# Mutating a nanobody against a hemerythrin-like protein

The site was a mostly helical surface on which aromatic and aliphatic side chains lay among acidic and basic ones, so a binder had to cover greasy patches without stranding charges. The target was a hemerythrin-like domain-containing protein from Rhodospirillales. All structures and binding outcomes here came from computer models of the complex, and none was measured.

Target sequence: MNILWLPSFETGIADIDDDHRELVESVQEIEKNLAAGDIKKCSDLFHQFIEQAAHHFEKEEAFLDSIDFPRLQFHSAVHMRLLEMGKEALKIIETNLDQEAAKKCLEEMIYFLLEDVIKADAEFKSYAQKKGIF

Starting nanobody: EVQLQASGGGFVQPGGSLRLSCAASGAISNIEYQGWFRQAPGKEREFVSAIRDGRRVMHYYADSVKGRFTISRDNSKNTVYLQMNSLRAEDTATYYCAWVVGTSGGDYYDYWGQGTQVTVSS

Predicted complex (target, then binder):
């Protein structure tokens, strides 16, 4: 499974787009280490990825709040669920260091990232454009 | 014009159960979210639960209701349900359903139902 950055993922907000690129790069590094069989490194990278995602969600929510985005509470609920899923997957890899557990964790991170990048891009990008923010 | 009708509220003792329904009056396409909010007198409206249509259909719950409430839907009836179990006095509120719909132009619209009262009291 390979994830690639696509131009359609861009929000047009540099700080947010930079965070999204960093998250994609983190997943690519995990994929590399999974292919190399380094499960311990994958576990460490998963931990770092969850911290990066949590920080990114805080920044995104602060931005959405600053523009009075009307569906912020829905976005926050999605972010919270995605972090819960990520933390549950991380516990699996940390307590059972085998290839299958690591692969499942990676697959959930791909879903996690795609849900945030694509959904966030479509919904708040449209709102920000209508408000004249960019 | 689509309208949402919330129903199923009532009076119930602590520990009891209620099932709320939110029915749409017409066909709706491009649904992003279908959810429930609640508001107690003198408090801000707070998120309760939602279904999100995306790459996967996901279910979301506020921490205060997780494990006790279950959101579900019946697309053949254009209806979303909230099963509320193990009700507590703090669940007393007016419950509102809201659906968020995307358009082909990238815009989103919110449809809100009228509230239905839930009162949990011994």
């Amino acid at each position: 499974m390979n994830i690639l950055w696509l131009p359609s993922f861009e929000t047009g907000i540099a700080d947010i787009d930079d965070d999204h690129r960093e998250l994609v790069e983190s997943v690519q590094e995990i994929e590399k280490n999974l292919a190399a069989g380094d499960i311990k490194k994958c576990s460490d990278l998963f931990h770092q990825f969850i911290e990066q995602a949590a920080h990114h969600f805080e920044k995104e929510e602060a931005f959405l709040d600053s523009i009075d985005f009307p569906r912020l509470q829905f976005h926050s609920a999605v972010h919270m669920r995605l972090l819960e899923m990520g933390k549950e997957a991380l516990k699996i890899i940390e307590t059972n260091l085998d290839q299958e557990a690591a692969k499942k964790c990676l697959e959930e991170m791909i879903y996690f990232l795609l849900e945030d990048v694509i959904k966030a891009d479509a919904e708040f990008k449209s709102y920000a454009q209508k408000k004249g923010i960019f | 014009e689509v309208q949402l009708q919330a129903s199923g509220g009532g009076f119930v003792q602590p520990g009891g159960s209620l099932r709320l329904s939110c029915a749409a009056s017409g066909a709706i396409s491009n649904i992003e979210y279908q959810g429930w909010f609640r508001q107690a007198p003198g408090k801000e409206r707070e998120f309760v639960s939602a279904i999100r249509d995306g790459r996967r259909v996901m279910h979301y719950y506020a921490d205060s209701v997780k494990g006790r409430f279950t959101i579900s839907r019946d697309n053949s009836k254009n209806t979303v349900y909230l099963q509320m179990n193990s009700l507590r006095a703090e669940d007393t509120a007016t419950y509102y359903c809201a659906w968020v719909v995307g358009t082909s132009g990238g815009d989103y619209y919110d449809y809100w139902g009228q509230g239905t009262q839930v009162t949990v009291s011994s």

Residues were numbered sequentially along each chain, without an antibody numbering scheme. Each candidate was made from the parent, the best design up to that point. Residues below belong to the binder unless marked as the target's.

Candidate 1. The mutations were Y to K at position 33 (CDR1) and R to I at position 55 (CDR2). Y33 had packed on target F74 and V78, and R55 on target Y111. Predicted binding was far worse than the parent's. No reliable pose emerged, perhaps because lysine brought charge to a hydrophobic patch, though either mutation could have been responsible.

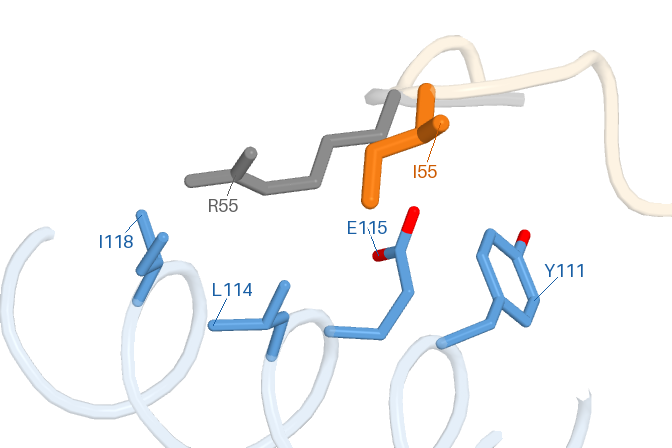
R55I overlaid on the parent's pose near target Y111, L114 and E115, with the old side chain gray, the new one orange and target residues blue. Each close-up shows one of several predicted models, with close polar atoms joined by dashes; the discussion ignores those that don't recur across predictions.

Candidate 2. This combined Y to R at position 33 with two CDR3 mutations, Y to L at position 108 and D to S at position 110. Y33 had covered target F74 and V78, Y108 had rested on target E123, and D110 had a salt bridge with target R71. Computed affinity stood far below the parent's. The model could not place the binder confidently. Charge at position 33 was again suspect, as was removing the acid opposite target R71.

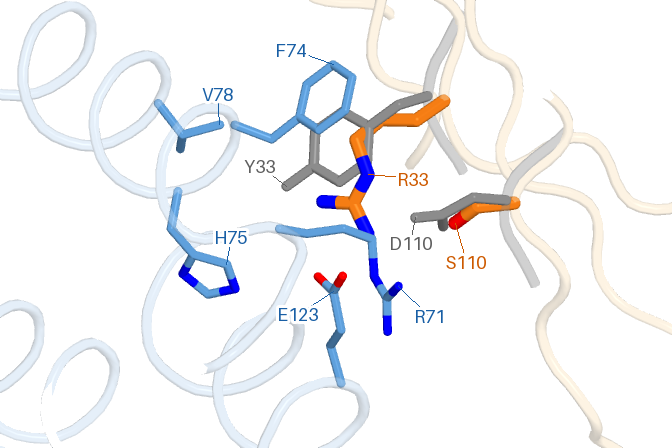
Y33R and D110S overlaid on the parent's pose near target R71, F74 and V78.

Candidate 3. The mutations were A to P at position 50 (CDR2) and V to I at position 100 (CDR3). Both old residues had touched target F74, and V100 also target R71. Given these changes, the model expected greatly diminished binding. The pose was uncertain. Proline may have distorted its strand, or isoleucine crowded the target's ring.

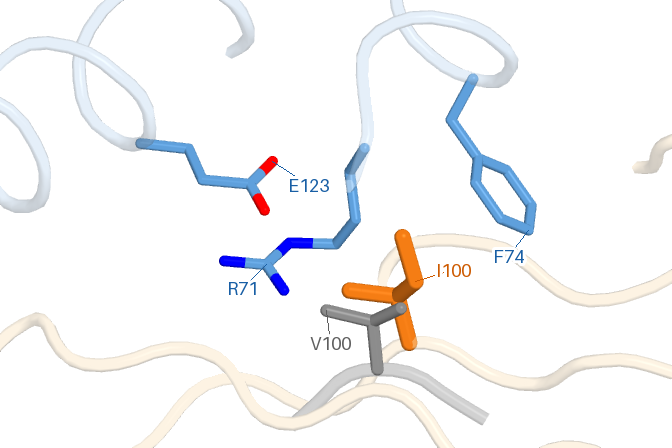
V100I near target R71, F74 and E123.

Candidate 4. This took Y to H at position 33 and R to Q at position 52 (CDR2). Y33 had packed on target F74 and V78. R52 had paired with target E115 and touched target V78, but also lay against the like-charged target K119. With both introduced, the predicted verdict was improvement, and this became the parent. H33 kept target F74, while Q52 only grazed target F74 and V78. In the framework, F47 gained a backbone hydrogen bond to target Q73 as F37 lost its packing. Relief of charge repulsion may have helped, but neither mutation was tested alone.

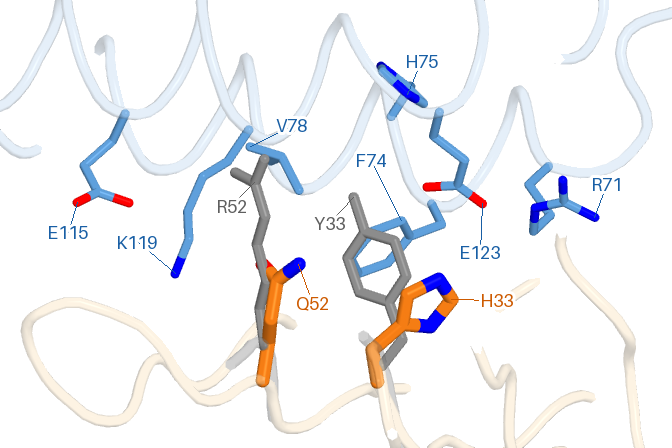
Y33H and R52Q near target F74, V78, E115 and K119.

Candidate 5. The mutations were R to S at position 56 (CDR2) and D to N at position 107 (CDR3). R56 had packed on target Y111, and D107 had a salt bridge with target K130. Modelled binding was worse than the parent's. Both new side chains merely brushed the target, and framework K66 lost its salt bridge with target E84. Hydrogen bonds gained elsewhere apparently did not make up for the lost charge pairs.

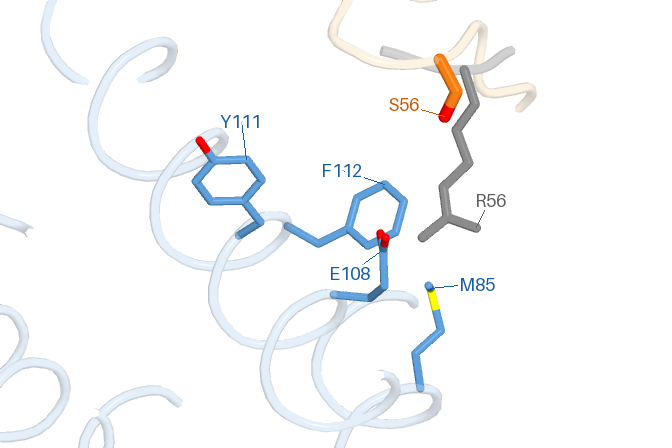
R56S near target E108, Y111 and F112.

Candidate 6. This took M to Q at position 58 (CDR2) and D to Q at position 107. M58 had packed on target M85, and D107 had paired with target K130. Predicted affinity stood below the parent's. Q58 made no lasting contact, Q107 hydrogen-bonded to target S126, and the K66 salt bridge again disappeared. Neutral amides seemed poor substitutes for a hydrophobic contact and an ion pair.

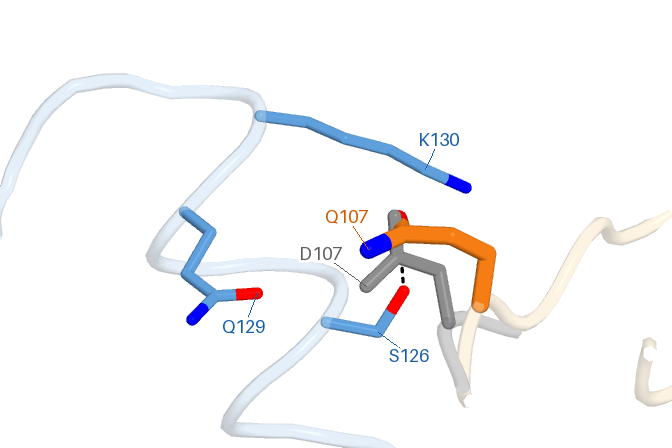
D107Q near target S126, Q129 and K130, with the parent overlaid on the new pose.

Candidate 7. The mutations were Q to M at position 52 and R to M at position 55. Q52 had skimmed target F74 and V78, and R55 had packed on target Y111. For this pair the model expected diminished binding. M52 packed on both its neighbours, and M55 added contacts with target L114 and E115. However, F47 lost its hold on target F74 and its hydrogen bond to target Q73, so the local gains may have cost a better framework fit.

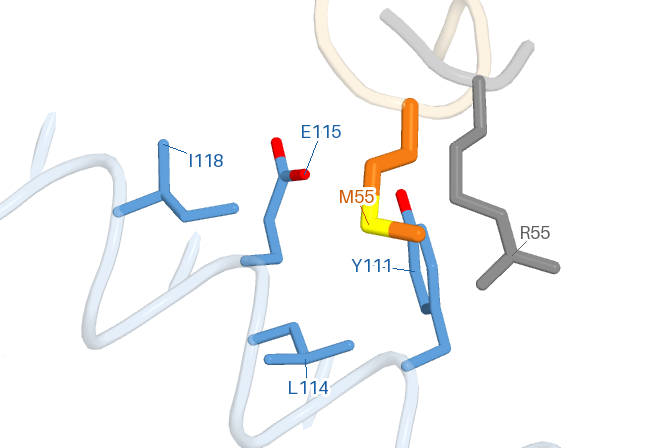
R55M near target Y111, L114 and E115.

Candidate 8. This took R to K at position 56 and V to S at position 100. R56 had rested on target Y111, and V100 on target R71. With these in place, the computed verdict was severe impairment. No dependable complex formed in the model. Losing valine's nonpolar surface or arginine's flat guanidinium group could each have mattered.

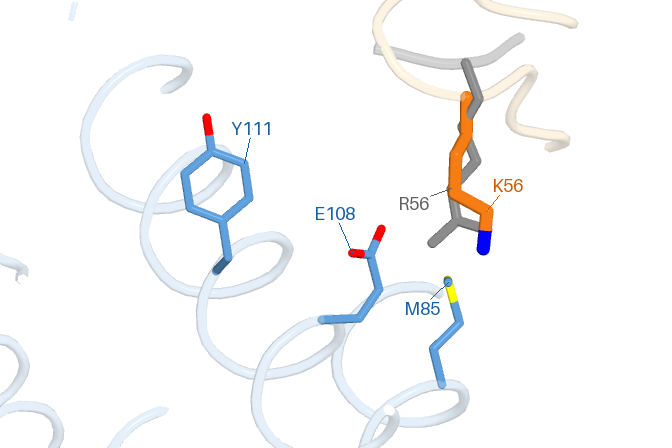
R56K near target M85, E108 and Y111.

Candidate 9. The mutations were G to R at position 54 (CDR2) and Y to K at position 108. G54 had scarcely reached target K119, and Y108 had packed on target E123 and S126. Predicted binding was better than the parent's, and this candidate replaced it. R54 packed on target F112 and formed a salt bridge with target E115, while K108 paired with target E123. Each placed positive charge beside an acid, a plausible source of their joint gain.

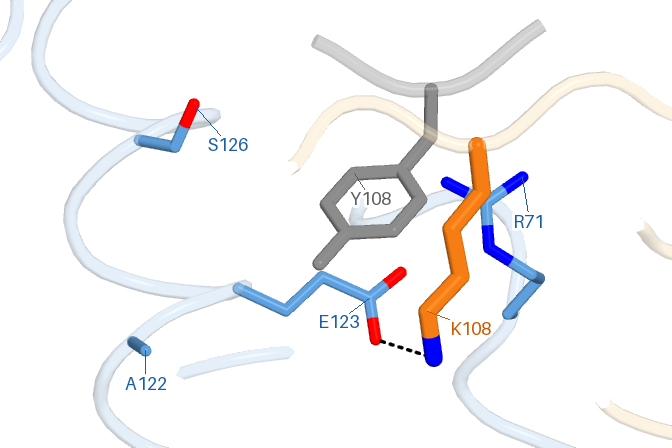
Y108K near target R71, E123 and S126.

Candidate 10. This combined R to Q at position 56, H to Y at position 59 (CDR2) and D to V at position 107. In the new parent, R56 had paired with target E108 and packed on target F112, while H59 had grazed target R81. D107 had bonded to target S126 and K130. Modelled affinity stood far below the parent's. Q56 kept only the packing, Y59 remained marginal, and V107 lost contact. R55 picked up target E108, but the vanished salt bridges probably outweighed this.

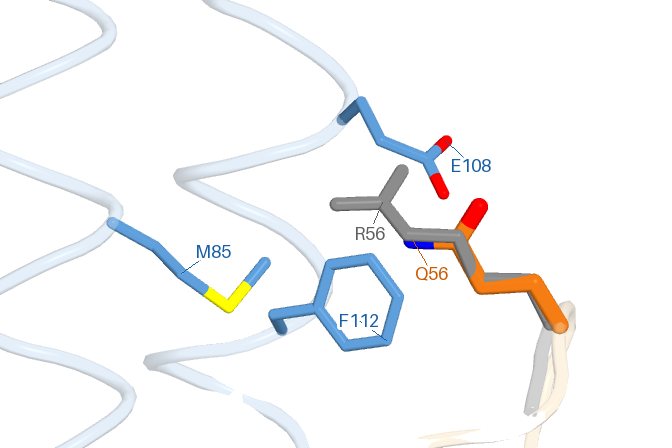
R56Q near target M85, E108 and F112.

Candidate 11. The mutations were E to W at position 32 (CDR1) and D to Q at position 107. E32 had no persistent contact in this parent, whereas D107 had held target S126 and K130. Given both, the model expected sharply diminished binding. With no trustworthy pose the cause was unclear, though removing D107 had accompanied earlier declines.

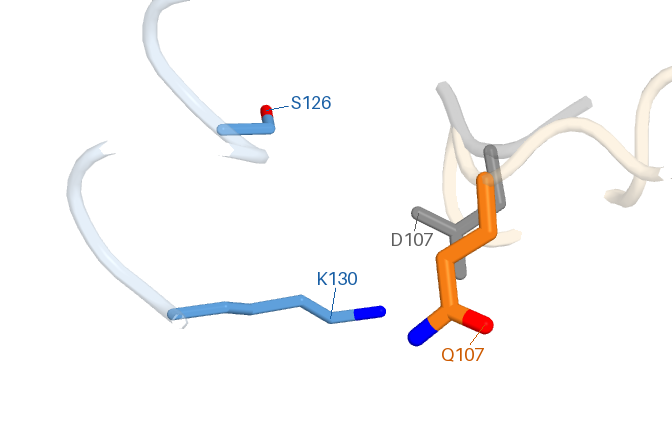
D107Q near target S126 and K130.

Candidate 12. This combined E to W at position 32, H to I at position 33 and G to K at position 102 (CDR3). Of the old residues, only H33 had a steady contact, on target F74. With all three introduced, the predicted verdict was improvement, making this the parent. W32 packed on target F74 and H75, I33 and F37 both touched target F74, and K102 stayed clear. R54 left target E115 and F112 and packed on target L82 and Y111. Fuller burial of target F74 was the likeliest reason. The result also suggested that glutamine, more than tryptophan, had hurt candidate 11.

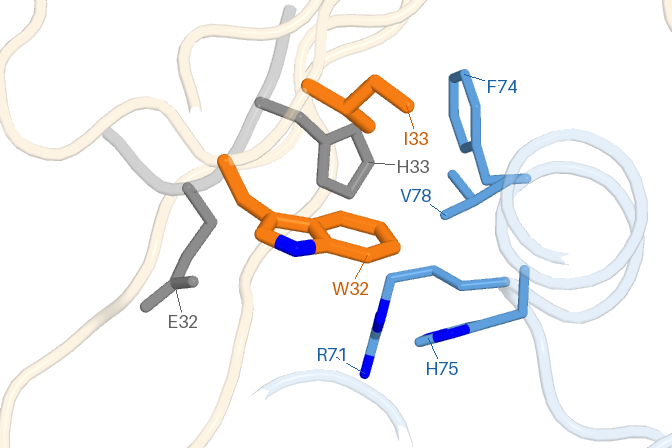
E32W and H33I near target F74, H75 and V78.

Candidate 13. The mutations were I to F at position 33, A to L at position 50 and D to L at position 110. I33 and A50 had packed on target F74, and D110 had paired with target R71. Computed binding was far worse than the parent's. The binder found no convincing placement. Larger side chains may have overfilled the space around target F74, and leucine could not replace the salt bridge.

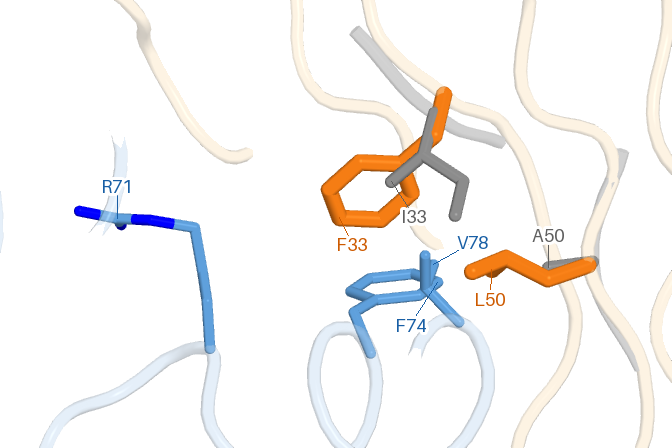
I33F and A50L overlaid on the parent's pose near target R71, F74 and V78.

Candidate 14. This took A to V at position 98 (CDR3) and K to M at position 108. A98 had touched target F74, and K108 had packed on target R71 and E123, forming a salt bridge with the latter. Predicted affinity stood below the parent's. Both positions kept their packing, but the salt bridge went and R54 left target L82. The missing charge was a likely cause, though valine's bulk could have contributed.

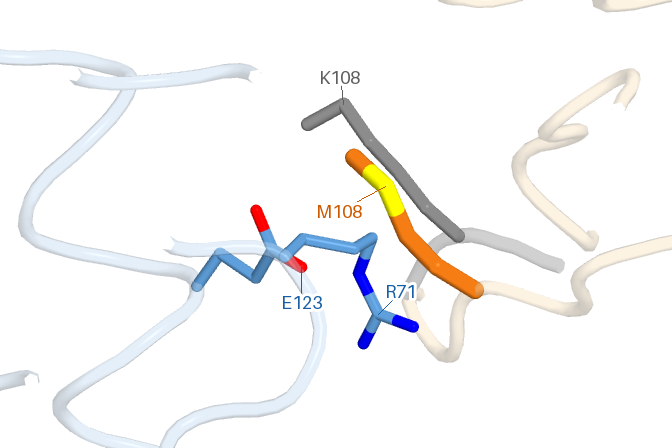
K108M near target R71 and E123.

Candidate 15. The mutations were W to L at position 32, Q to H at position 34 (CDR1) and K to R at position 108. W32 had covered target F74 and H75, Q34 had brushed target F74, and K108 had paired with target E123. For this set the model expected greatly diminished binding. The pose was unresolved, so contacts offered no explanation. Retaining positive charge at position 108 did not suffice.

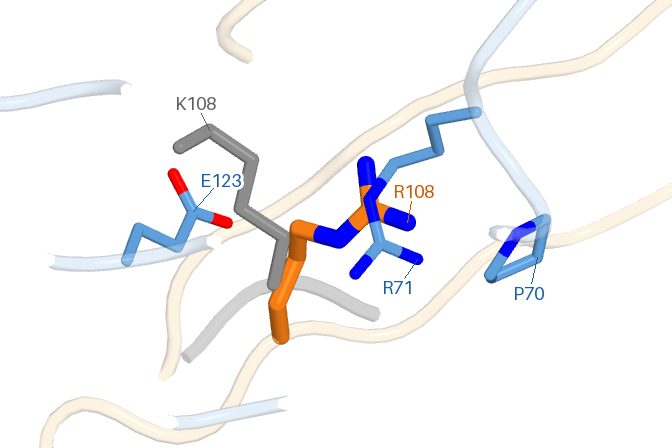
K108R overlaid on the parent's pose near target P70, R71 and E123.

Candidate 16. This took I to L at position 33 and R to E at position 55. I33 had packed on target F74, while R55 had salt bridges with target E107 and E108 and lay on target Y111. With both introduced, the modelled verdict was severe impairment. L33 still touched target F74 and E55 hydrogen-bonded to target Y111, but the salt bridges vanished, as did packing of W32 on target H75 and A50 on target F74. An acid facing acids was probably repelled, and leucine may have disturbed its neighbours.

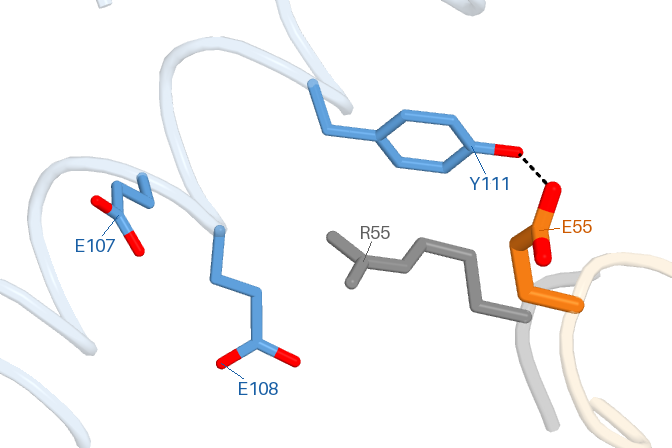
R55E near target E107, E108 and Y111.

Candidate 12 was the best overall, with a confidently modelled interface and predicted binding far better than the starting design's. It carried W32, I33, Q52, R54, K102 and K108, accumulated through candidates 4, 9 and 12.

Final nanobody: EVQLQASGGGFVQPGGSLRLSCAASGAISNIWIQGWFRQAPGKEREFVSAIQDRRRVMHYYADSVKGRFTISRDNSKNTVYLQMNSLRAEDTATYYCAWVVKTSGGDKYDYWGQGTQVTVSS

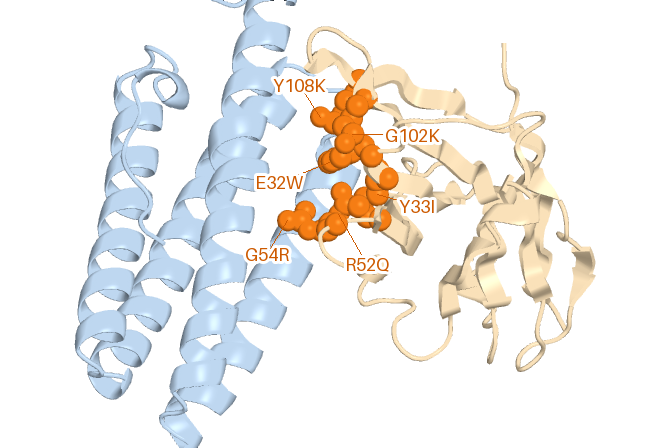
The final complex, with the target pale blue, the binder pale orange and side chains that differ from the start as orange spheres.

The predictions favored a close nonpolar enclosure of target F74, built from aromatic W32, F37 and F47, branched I33 and V100, and small A50 and A98. Beside it, Y60 covered target A77, V78 and R81, and M58 met target M85. Around this core they favored complementary charges: arginines at positions 54 to 56 facing target D116, E107 and E108, K66 at target E84, K108 at target E123, D107 at target K130 and D110 at target R71. Position 52 was best served by neutral glutamine among the residues tried.

Because mutations came in groups, the warnings remained inferences. The predictions disfavored positive charge at position 33, more bulk at positions 50, 98 and 100, an acid at position 55, and neutral replacements for R56, D107, K108 or D110.